The site on this target, the phosphatase-like domain-containing beta-lactamase hydrolase-like protein from Pseudomonadota, poses a mixed chemical problem. Polar loops offering arginine, serine and backbone groups lie beside a helix whose glycines and alanine leave shallow spaces among larger side chains. A binder covering both must bury nonpolar surface while replacing the hydrogen bonds that polar groups lose to water. The starting design is a helical minibinder of 65 residues. Every structure and binding outcome here is computed rather than measured.

Target sequence: MQNILYLCILITIIPYERRSMQLYWLSDNIGVCDQISPEDVLELSSCGVKSIICNRPDRESGPDQPDADSIGQASKKLGIEFAFHPVESNFQTEQDASEMAKYLCKLPKPIIAYCRSGGRSTALIGLAEQLQFINLQELE

Starting binder: MNMLEFLVKFFEYAKGKEDFLDELINAFRYMPKEEAIEAIKELIEIADEEDKKELEKLLKEIEKR

## Mutant 1

Would E23I tighten or loosen the grip on the target?

Prediction: Loosen it. In the binder's second helix, E23 forms a salt bridge with target R120 and hydrogen bonds with the S117 side chain and the backbone of R116, S117 and G119. Isoleucine can replace none of these, which may explain why no reliable pose emerges.

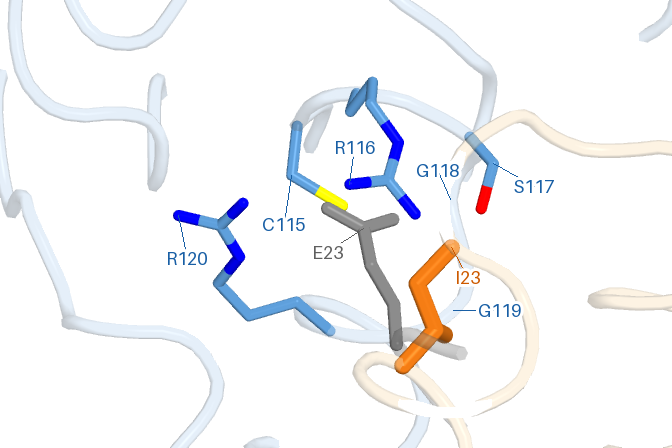
E23I overlaid on the earlier pose, with the old side chain gray, the new one orange and target residues C115 to R120 blue. Dashes in these pictures mark polar contacts in a single prediction; the text goes by what most predictions agree on, which may be fewer bonds.

## Mutant 2

Would one anticipate M3P to bind less well than the starting design?

Prediction: Yes, much weaker binding is anticipated. M3, in the binder's first helix, rests against target G126, L127 and Q130. The mutant cannot be placed with confidence; proline lacks methionine's reach and may also distort the helix.

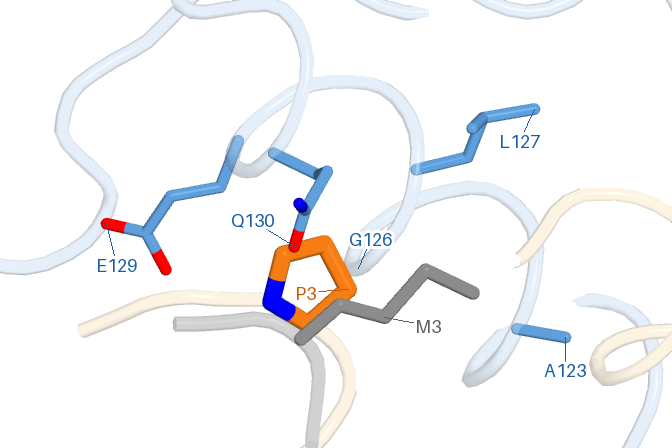
M3P overlaid on the earlier pose, near target G126, L127 and Q130.

## Mutant 3

Which better describes M1A+K9Y+F20L+E23P: a stronger binder than the starting design, or a weaker one?

Prediction: A weaker one, with an uncertain pose. Binder M1, K9 and F20 only graze target E129, Y24 and S117, respectively. Losing E23's polar network is the likeliest cause, although the other substitutions may contribute.

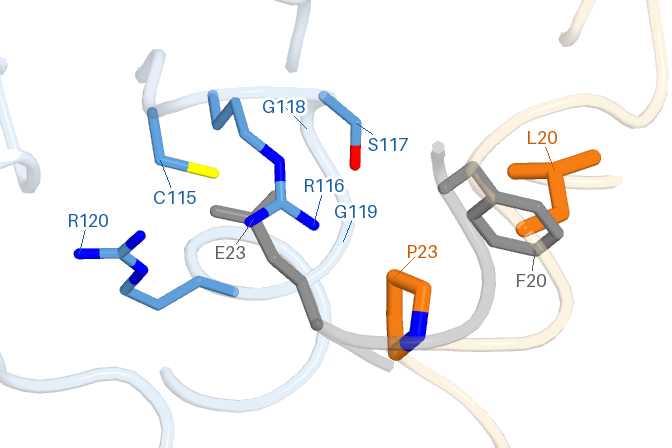
F20L+E23P overlaid on the earlier pose, beside target C115 to R120.

## Mutant 4

M3Q: keep or toss, as far as binding goes?

Prediction: Toss; binding worsens greatly, and no dependable pose results. Glutamine is about as long as methionine but ends in a polar amide. This suggests that the patch around target G126 and L127 needs a hydrophobic partner.

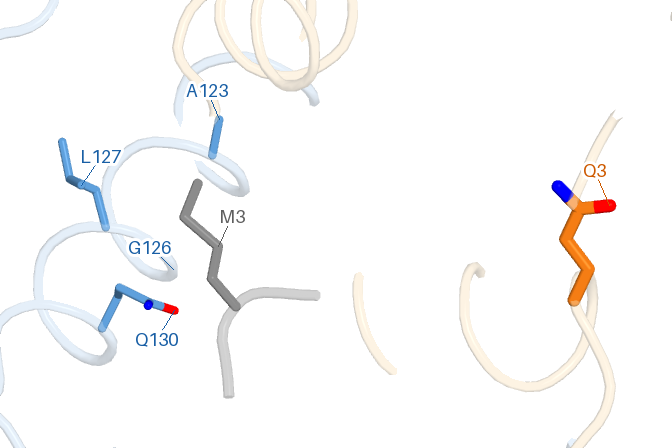
M3Q overlaid on the earlier pose, near target A123, G126, L127 and Q130.

## Mutant 5

Would F6M tighten or loosen the binder's hold?

Prediction: Tighten it considerably, making this the best design so far. On the first helix, methionine retains phenylalanine's contacts with target L26, I125, G126 and L136 and adds E129. A flexible chain plausibly fits here better than a rigid ring. Elsewhere, binder M1 meets target L26, binder D19 settles against target R116, and binder D22 hydrogen bonds to target S89.

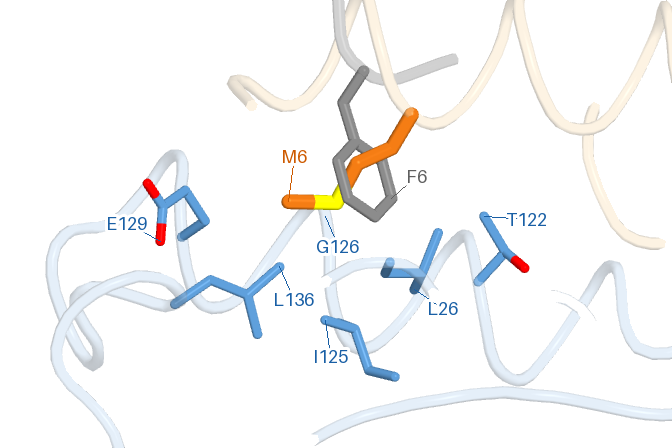
F6M among target L26, I125, G126, E129 and L136.

## Mutant 6

Should one expect M3L+L4S+K9R+Y13F to bind less well than the best design so far?

Prediction: No; better binding is expected, and all four first-helix substitutions carry forward. L3 keeps a nonpolar chain against target G126 and Q130 but leaves L127, while F13 retains target Y24 and adds Q22. R9 only brushes Y24, where K9 had come to rest, and position 4 makes no lasting contact in either form. Binder D19 gains a salt bridge to target R116, the Y30 backbone bonds to target Q130, and M6 loses target L26. No single substitution can take the credit.

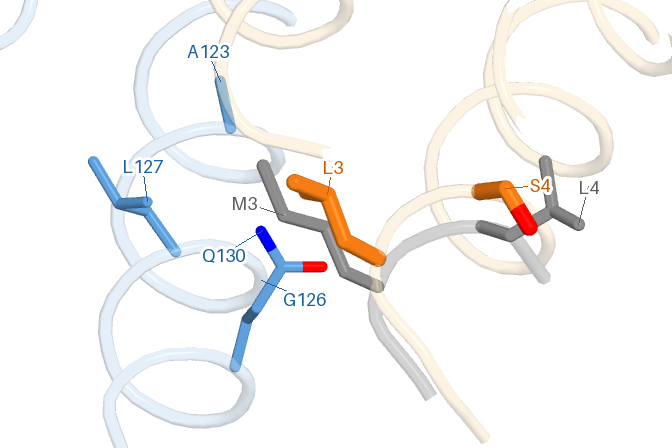
M3L+L4S near target A123, G126, L127 and Q130.

## Mutant 7

Is M6Y+G16D+R29K+Y30F a stronger binder than the best design so far, or a weaker one?

Prediction: A far weaker one. Y6 gains a hydrogen bond to target E129 but restores a ring where methionine fares better than phenylalanine. F30 loses tyrosine's hydrogen bond to the target Q92 backbone. K29 skims target N90, and position 16 stays off the target. These contacts do not single out a culprit.

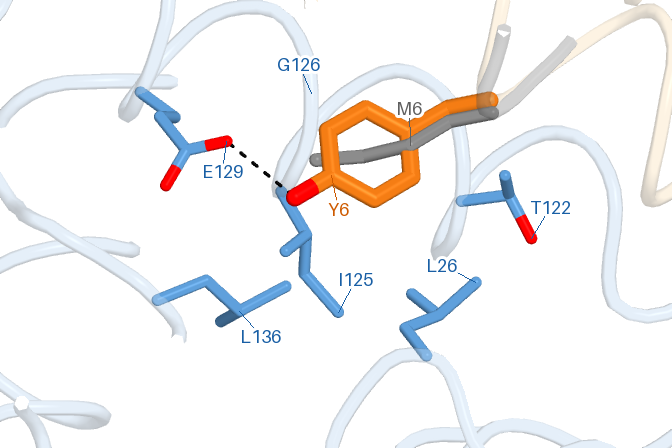
M6Y among target L26, G126, E129 and L136.

## Mutant 8

G16D alone: keep or toss?

Prediction: Toss; binding worsens sharply, and the pose becomes uncertain. Contacts do not explain this, since G16 lies in a binder loop with no persistent target partner. Glycine may permit a turn that aspartate strains. This substitution could also account for much of the predicted loss in mutant 7.

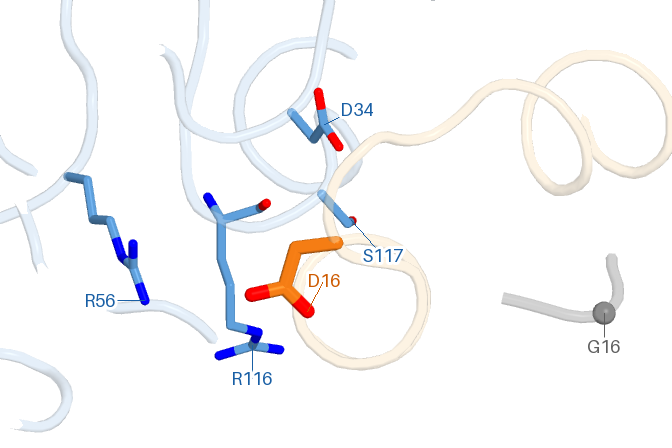
G16D overlaid on the earlier pose, with target D34, R56, R116 and S117.

## Mutant 9

Would R9Y+F13A+D22S+E23R tighten or loosen the grip?

Prediction: Loosen it greatly, leaving no trustworthy pose. Binder D22 and E23 form salt bridges with target R116 and R120, respectively. Removing both acids and adding an arginine probably turns attraction into repulsion. F13A also deletes the ring lying against target Q22 and Y24, whereas R9 has little contact to lose.

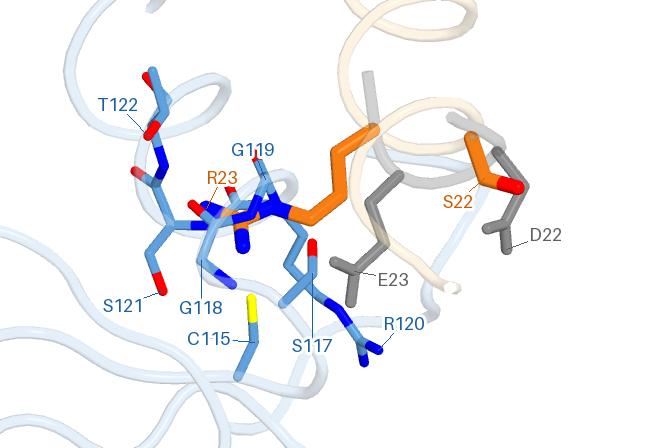
D22S+E23R overlaid on the earlier pose, near target S117, G119 and R120.

## Mutant 10

Would one anticipate L3A to bind less well than the best design so far?

Prediction: Yes, weaker binding is anticipated. Alanine still touches target G126 but no longer reaches Q130. Binder E23 also loses its bond to the target G119 backbone, and binder N26 leaves target F91. Together with proline and glutamine, this suggests that position 3 needs both size and nonpolar character.

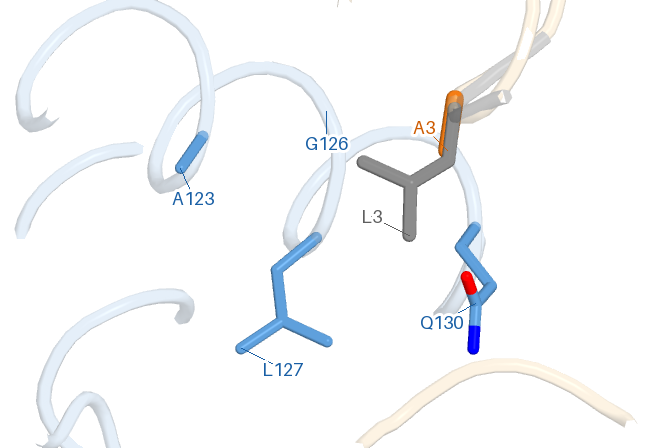
L3A beside target G126, L127 and Q130.

## Mutant 11

Which better describes F10S: a stronger binder or a weaker one?

Prediction: A much weaker one. From the binder's first helix, F10 covers target V32, G118, G119 and T122; serine reaches only T122. Glycines leave backbone exposed for a flat ring to lie on, and a small hydroxyl side chain probably leaves that space unfilled. Neighboring contacts rearrange too, with binder M6 trading target E129 and L136 for L26.

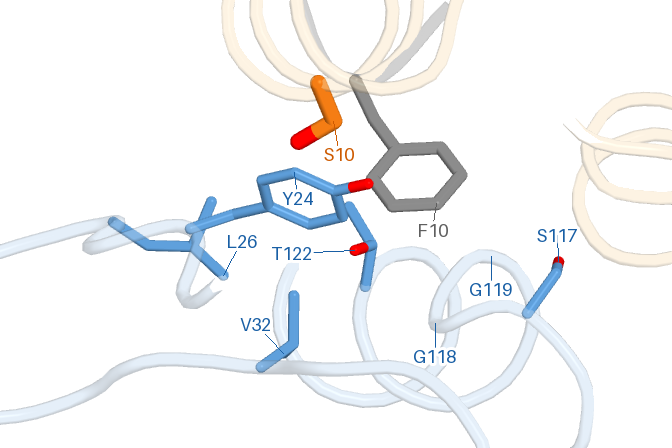
F10S near target V32, G118, G119 and T122.

## Mutant 12

R9M+F10W+K17R+L24K: keep or toss?

Prediction: Toss; binding is far worse, and no convincing pose is found. Tryptophan may overfill the space F10 occupies, while L24K puts a charge where leucine meets target G119. K17R alters a hydrogen-bond partner of target Q22, and R9M changes a marginal contact. Their effects cannot be separated.

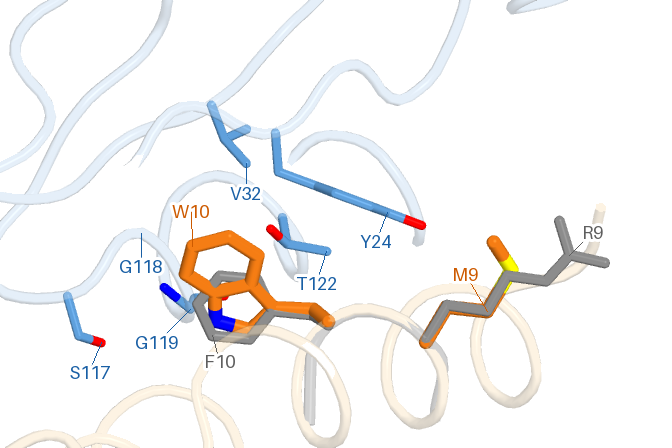
R9M+F10W near target Y24, V32, G119 and T122.

## Mutant 13

Would E18Q+F20V+A27S+D51E tighten or loosen the hold on the target?

Prediction: Loosen it. S27 hydrogen bonds to target Q92 and V20 presses on target S117, where their predecessors make only glancing contact. Binder positions 18 and 51 remain off the interface. However, the pose shifts and binder M6 loses target G126 and E129, which may outweigh the local gains.

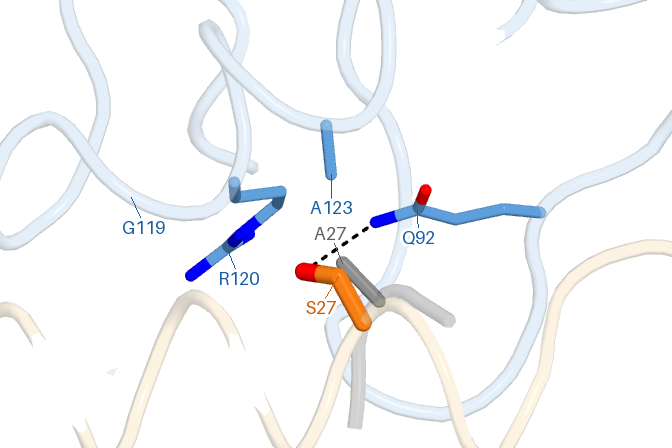
A27S near target Q92 and A123, with the old binder overlaid on the new pose.

## Mutant 14

Should M1R+K17R+D19E+E23Y be expected to bind less well than the best design so far?

Prediction: Yes, far less well, and its placement is uncertain. Tyrosine cannot reproduce E23's salt bridge to target R120, consistent with the other losses involving this position. Binder M1, K17 and D19 engage target L26, Q22 and R116, respectively, so their replacements may share the blame.

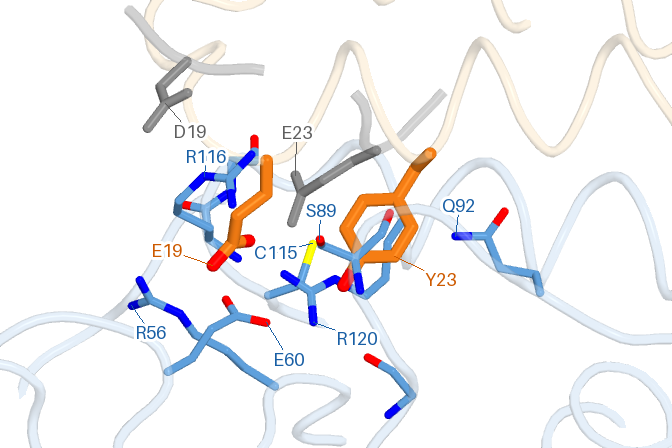
D19E+E23Y overlaid on the earlier pose, near target E60, R116, S117 and R120.

## Mutant 15

Does F10Y make a stronger binder or a weaker one?

Prediction: A weaker one. Tyrosine keeps phenylalanine's contacts, adds target Y24 and S117, and hydrogen bonds to the S117 backbone. Binder K17 gains a salt bridge to target D34, while D19 loses its bridge to target R116. The contacts offer no clear explanation; burying the hydroxyl may cost more than its bond repays.

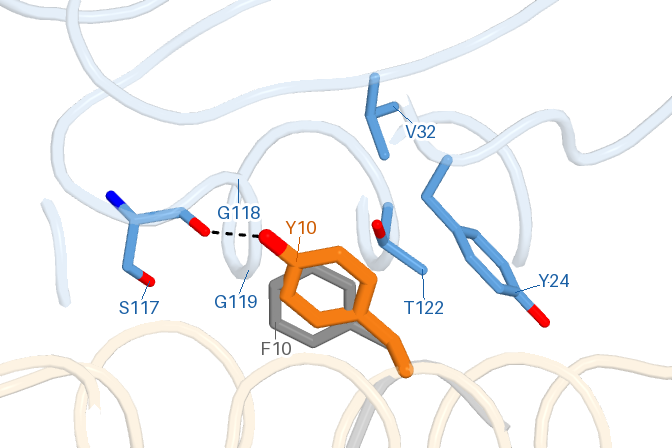
F10Y among target Y24, V32, S117 and T122.

## Mutant 16

N26H: keep or toss?

Prediction: Keep; binding improves, and this becomes the best design so far. On the binder's second helix, asparagine touches target F91 and bonds to the Q92 backbone. Histidine instead lies against target N90 and Q92 and hydrogen bonds to Q92. Its polar ring may cover this loop better, even though binder D22 and E23 lose target S89 and E23 loses its bond to the G119 backbone.

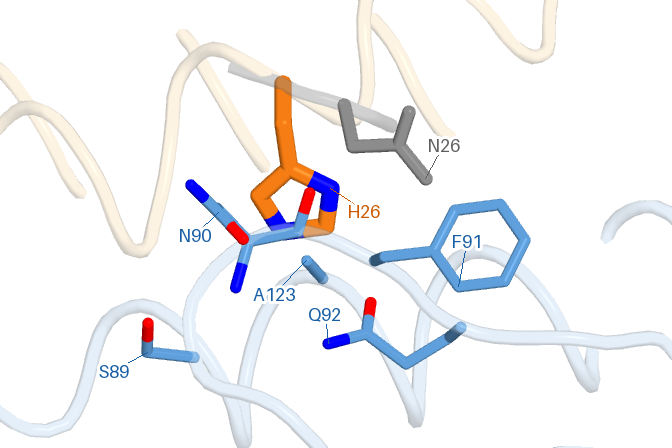
N26H beside target S89, N90, F91 and Q92.

## Mutant 17

Would M6L+F10Y+F13W+K17L tighten or loosen the grip?

Prediction: Loosen it greatly, with no reliable pose. F10Y is already unfavorable alone, and K17L removes the side chain that bonds to target Q22. Branched L6 near target G126 and bulky W13 near target Y24 may also fit poorly, but neither is tested separately.

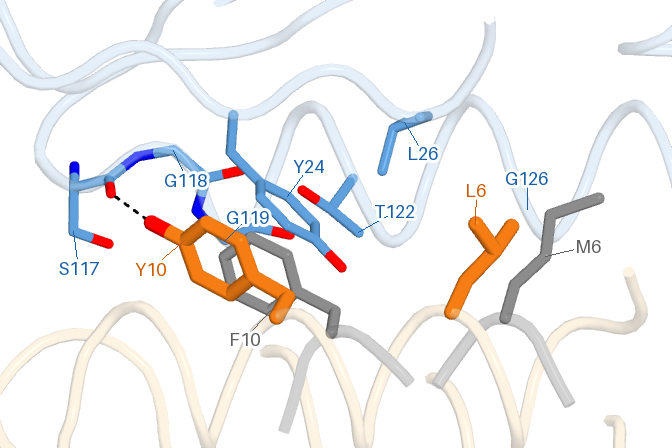
M6L+F10Y overlaid on the earlier pose, near target Y24, L26, T122 and G126.

## What the target wants

The best design overall is mutant 16, which carries M3L+L4S+F6M+K9R+Y13F+N26H and is predicted to bind far better than the starting design.

Final binder: MNLSEMLVRFFEFAKGKEDFLDELIHAFRYMPKEEAIEAIKELIEIADEEDKKELEKLLKEIEKR

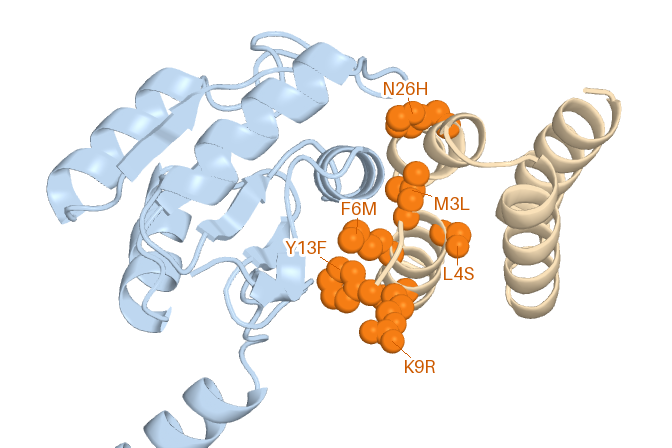
The final complex, with the target pale blue, the binder pale orange and side chains that differ from the start as orange spheres.

Along the binder's first helix, the predictions favor nonpolar side chains of well-matched size: leucine or methionine at 3 and flexible methionine at 6 around target G126, and phenylalanine at 10 over target V32, G118 and G119. An aromatic ring at 13 covers target Y24, though its contribution is never isolated.

Facing the polar loops, they favor glutamate at binder position 23, bonding to target R116, S117 and R120, with the binder acids D19 and D22 paired to R116. Histidine at 26 and tyrosine at 30 supply hydrogen bonds to target Q92. Glycine at binder position 16 is worth preserving despite its lack of contact.

The predictions disfavor proline, glutamine or alanine at 3, serine or tyrosine at 10, aspartate at 16, any tested replacement of E23, and probably aromatic rings at 6. A new hydrogen bond is not enough reason to keep a substitution, since several mutants gain one and are still predicted to bind less well.